A binder for this site on an HPt domain-containing protein from Hypocreales faces a mixed chemical problem. The target's helices present leucines, phenylalanines and other nonpolar side chains among serines, amides and many glutamates. Covering a greasy surface is generally favorable, but any polar group stripped of water along the way needs a new partner.

Target sequence: MFVPCFPSRFISPLICANYCEDNFGLPPDAQDFVDIETFKEILKLGDEGSEREFSKELAFSFFEQAENTFDEIDNSLEERDLKNLLALGCLLKGSAAALGIYKVRDACEKIRHWGAGRDQSGFEHIEREESLKKIRDILPCLKVDYKAVKDWLIEFFGPVE

The starting design is a 63-residue minibinder with two helices: SLELELLRAIVSLYRMRFNRIMKDAIEKGLSDEEIEKKVEKALRRFERMVKRVIKYFEKKRKQ

However plausible they look, the structures and binding effects described here are computed, not measured. Each mutant is made from the current lead, initially the starting design, and compared with it. Substitutions carry forward only if the mutant ranks higher. Residues belong to the binder unless marked as the target's.

What does R45Y/M49I/R52L do in the second helix?

Result: The mutant ranks far lower. In the lead, Arg45 forms a salt bridge with target Glu57, Met49 lies against target Phe54 and Glu57, and Arg52 hydrogen-bonds to the backbone of target Leu45. The mutant cannot be placed reliably, so the cause remains open.

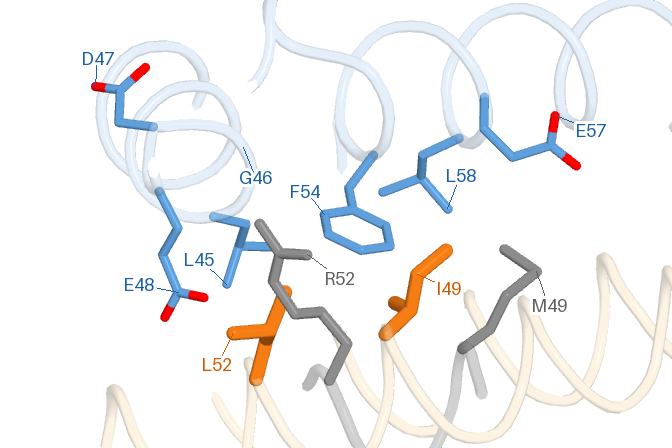
R52L and M49I, with old side chains in gray, new ones in orange, and target residues including Leu45, Phe54 and Glu57 in blue. The close-ups each come from a single predicted structure, whose polar contacts are dashed; the description keeps to bonds found in a majority of the models.

How does A9V/R20Q fare in the first helix?

Result: It is a much poorer predicted binder. Val9 meets target Ser95 as alanine did, but neutral Gln20 loses the salt bridge to target Glu64. Either the missing charge or valine's weaker helix preference could contribute.

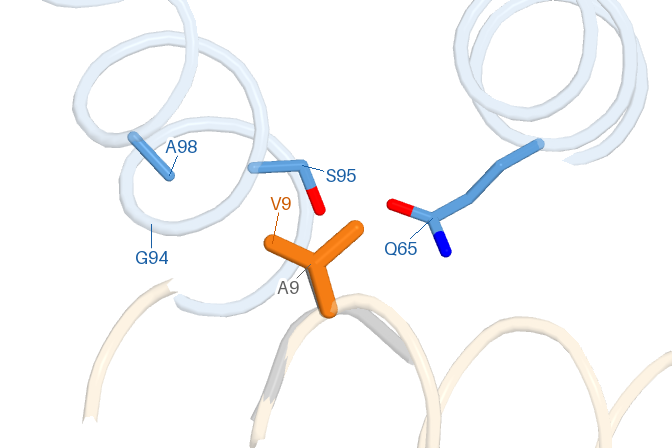
A9V beside target Gly94, Ser95 and Ala98.

What follows from E5A/R17K?

Result: The pair is predicted to be harmful. Ala5 only grazes target Ala98, where glutamate made fuller contact. Lys17 keeps the salt bridge to target Glu64 but drops the hydrogen bond to target Ser61, perhaps because arginine's broader tip serves both partners more easily.

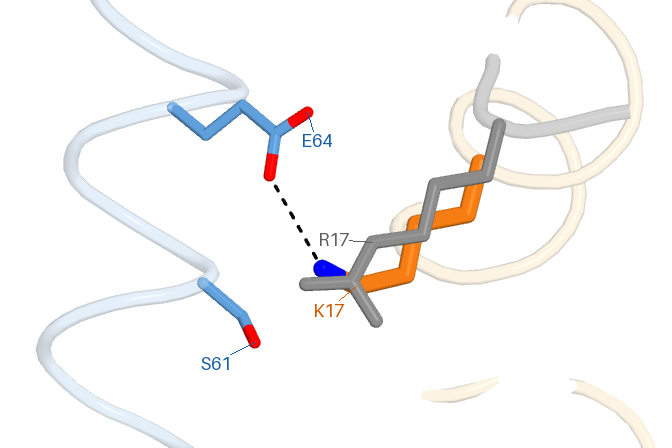
R17K with target Ser61 and Glu64.

Where does L2Y/S12F/R20T rank?

Result: It ranks lower. Tyr2 adds contact with target Thr38 and a hydrogen bond to the backbone of target Ala98. However, Phe12 cannot make serine's hydrogen bond to target Gln65, and Thr20 gives up the bridge to target Glu64. These polar losses may outweigh the gains.

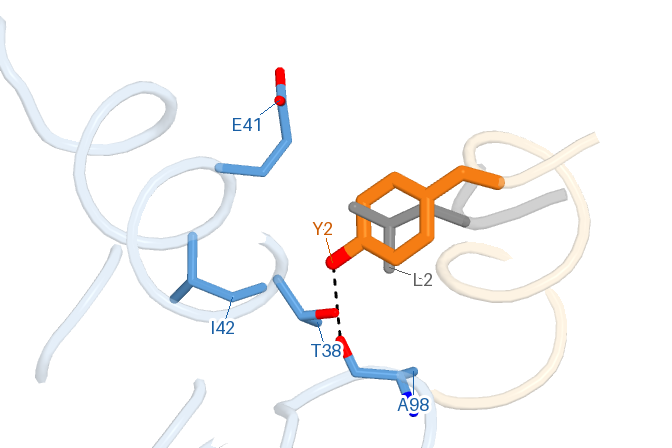
L2Y among target Thr38, Glu41, Ile42 and Ala98.

What is the effect of S12Q/R52L?

Result: Predicted binding is much poorer. Both positions retain nonpolar neighbors, target Leu91 and Phe54 respectively, but lose their hydrogen bonds to target Gln65 and the target Leu45 backbone. This suggests that contact alone is insufficient at one or both positions.

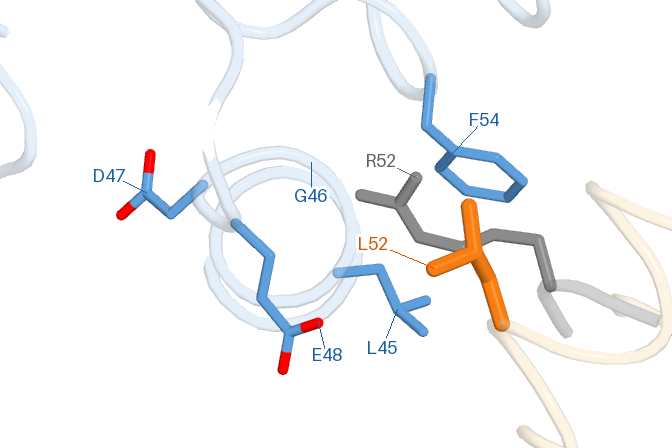
R52L near target Leu45, Glu48 and Phe54.

How does E5H/L6F/M16Y compare?

Result: This mutant ranks far lower. In the lead, Glu5 and Leu6 touch target Ala98, Leu6 also meets target Ile42, and Met16 lies along target Glu64, Gln65 and Asn68. The new rings may fit poorly, but no dependable model of the complex is available to show it.

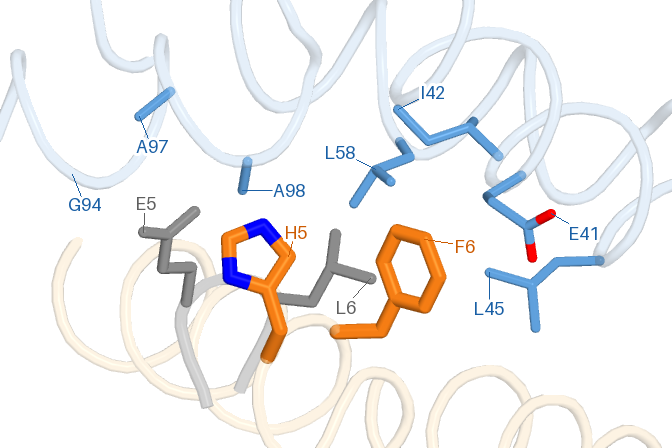
L6F and E5H with target residues including Ile42, Leu45 and Ala98.

What happens with L6M/Y56F?

Result: The combination is predicted to be very harmful. Met6 stays against target Ile42 while trading target Ala98 for Leu45. Phe56 still rests on target Lys44 and Leu45 but lacks the hydroxyl that bonded to target Glu41. Either seemingly conservative substitution could be costly.

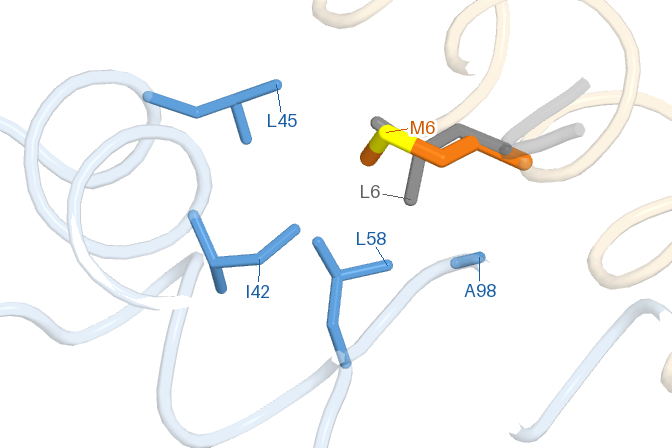
L6M amid target Ile42, Leu45, Leu58 and Ala98.

What does L13M/F57Y/K59R bring?

Result: The mutant ranks higher and becomes the current lead. Where Leu13 contacted target Ser61, flexible Met13 also reaches target Leu58, Phe62 and Gln65. The new hydroxyl of Tyr57 bonds to target Glu41, while Arg59 loses lysine's salt bridge to target Glu48. A fuller fit at position 13 is a plausible explanation, though no substitution is tested alone.

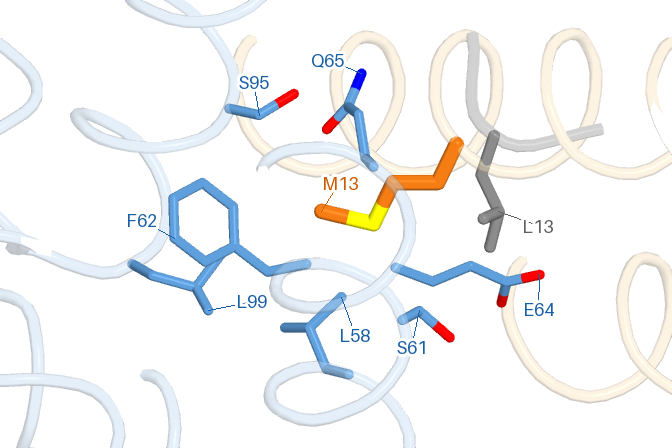
L13M with target Leu58, Ser61, Phe62 and Gln65.

How does the design respond to L6F/A9K/M13F?

Result: It becomes a far poorer predicted binder. The lead sets Leu6 against target Ile42 and Leu58, Ala9 against target Ser95, and Met13 beside target Phe62 and its neighbors. Enlarging all three may crowd this face, although the mutant's placement is too uncertain to tell.

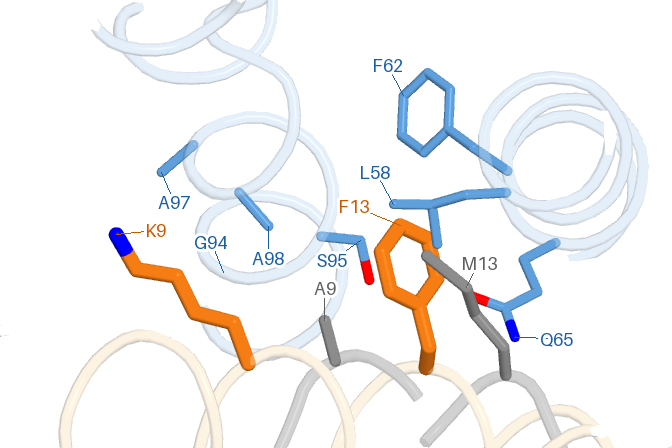
M13F and A9K near target Leu58, Phe62, Gln65 and Ser95.

Where does R8A/M16S/R52H rank?

Result: It ranks higher, and all three substitutions join the lead. Ser16 stays against target Gln65 and hydrogen-bonds to target Asn68, so it may suit these amides better than methionine. His52 lacks arginine's bridge to target Glu48 but keeps the target Phe54 contact and, unlike leucine, the bond to the target Leu45 backbone. Position 8 has no lasting target partner either way.

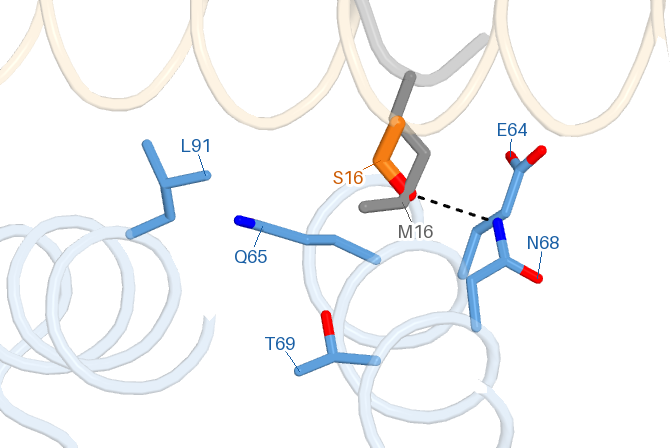
M16S beside target Glu64, Gln65 and Asn68.

What comes of L2Y/R45V/V53L?

Result: These substitutions are predicted to be very harmful together. Tyr2 again bonds to the backbone of target Ala98, but Val45 touches target Glu57 without pairing its charge, and Leu53 meets target Leu45 instead of Phe54. Those second-helix shifts may account for the decline.

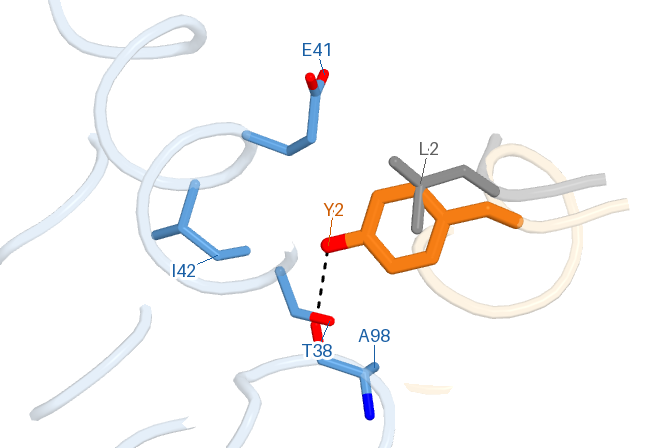
L2Y with target Thr38, Glu41, Ile42 and Ala98.

How does N19R/L43R fare?

Result: The pair is predicted to be helpful and is carried forward. Asn19 had no regular target partner, whereas Arg19 reaches target Glu72, plausibly extending the interface with a salt bridge. Position 43 makes no consistent target contact before or after. Elsewhere, Arg17 and Arg45 lose their bridges to target Glu64 and Glu57 respectively, while Ser12 gains a hydrogen bond to target Ser95.

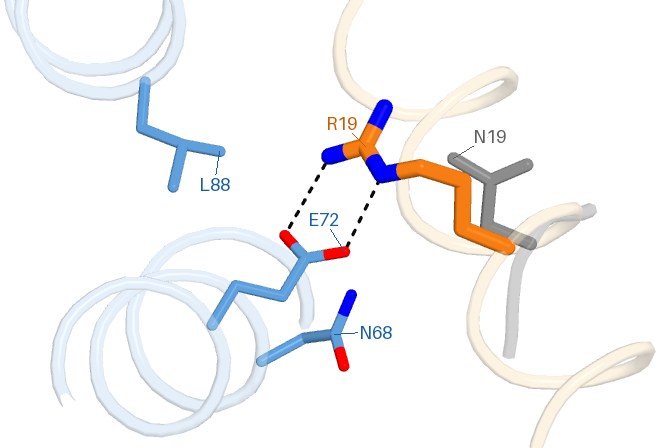
N19R near target Asn68, Glu72 and Leu88.

What does K23A/Y56W/R59I do?

Result: The mutant ranks far lower. Trp56 keeps tyrosine's contact with target Leu45 but not with target Lys44. Ile59 cannot form the bridge to target Glu48 that Arg59 makes in the current lead. Both losses seem likelier causes than Ala23, which gives up only a faint touch on target Asn75.

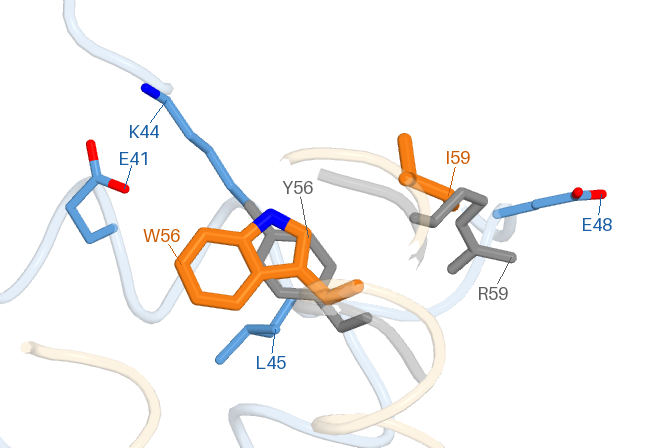
Y56W and R59I with target Glu41, Lys44, Leu45 and Glu48.

What is the effect of R19K/M49R/I54R?

Result: This is a poorer predicted binder. Lys19 preserves the bridge to target Glu72, and position 54 remains without a stable partner. Arg49 gains polar bonds to target Glu57 and Ser61 but loses methionine's contact with target Leu58, hinting that nonpolar coverage matters more here.

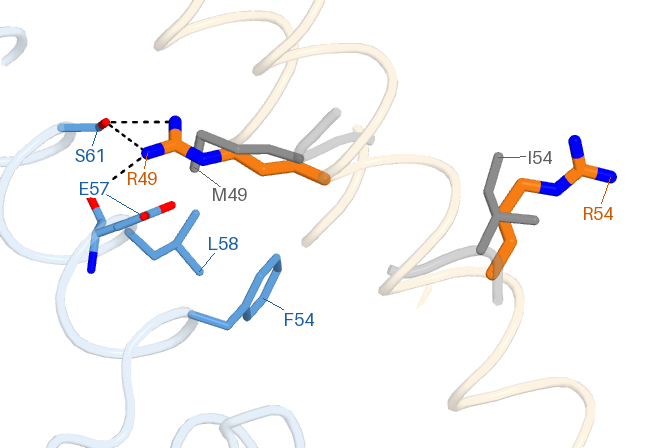
M49R and I54R with target Phe54, Glu57, Leu58 and Ser61.

How does M13G/R45H/K60R compare?

Result: Predicted binding is far poorer. Gly13 surrenders nearly all of methionine's contacts and may loosen the helix. His45 loses arginine's bonds to target Ser61 and Glu64. Arg60 still pairs with target Glu41 but sits near the like charge of target Lys44. Each could contribute.

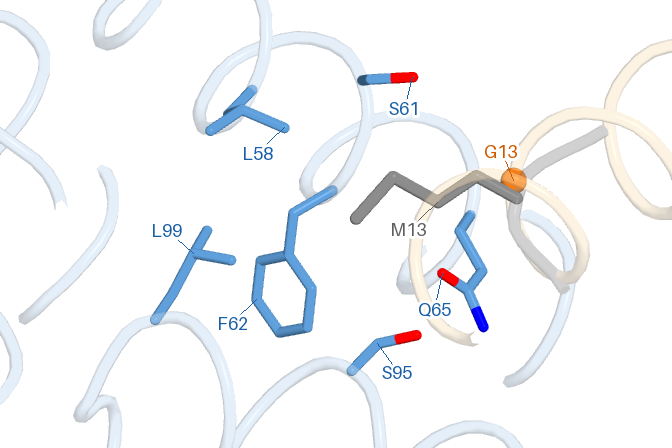
M13G among target Leu58, Ser61, Phe62 and Gln65.

What happens with E5Q/K23W/R59L?

Result: The set is predicted to be harmful. Gln5 and Trp23, like their predecessors, merely brush target Ala98 and Asn75 respectively. Leu59 removes the bridge to target Glu48, as isoleucine did, which suggests that positive charge is useful there.

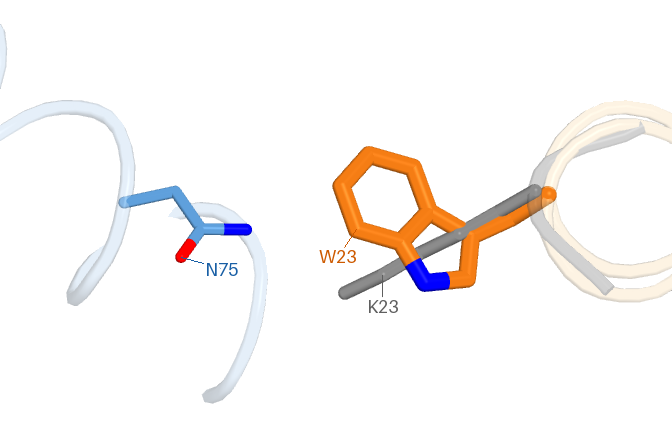
K23W beside target Asn75.

The best design overall is the N19R/L43R mutant, which also inherits L13M/F57Y/K59R and R8A/M16S/R52H. It ranks far higher than the start, and its interface is predicted with confidence.

Final sequence: SLELELLAAIVSMYRSRFRRIMKDAIEKGLSDEEIEKKVEKARRRFERMVKHVIKYYERKRKQ

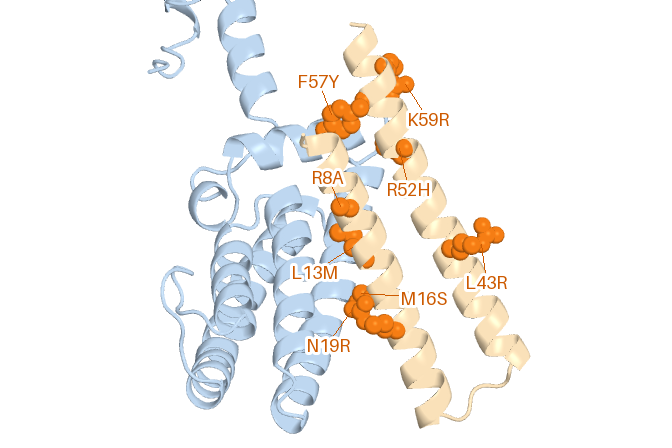
The whole final complex, with the target in pale blue, the binder in pale orange, and side chains that differ from the start as orange spheres.

The predictions favor a nonpolar center bordered by hydrogen bonds and positive charges, although each positional preference is inferred from grouped substitutions. At the center, flexible Met13 and Met49, with Ile10 and Val53, cover the target patch around Phe54, Leu58 and Phe62. Leu6 meets target Ile42, small Ala9 meets target Ser95, and Tyr56 lies against target Lys44 and Leu45. Small polar Ser12 and Ser16 bond to target Gln65, Ser95 and Asn68, while position 52 appears to need a hydrogen-bond donor for the target Leu45 backbone. Around them, arginine or lysine at binder positions 19, 20, 45, 48, 59 and 60 complements the target's acidic residues.

The predictions disfavor combinations that add bulk at binder positions 6 and 9, put glycine or phenylalanine at 13, replace Ser12 or Tyr56, or remove the positive charge at 20, 45 or 59. An added hydrogen bond is best weighed against the contacts given up alongside it.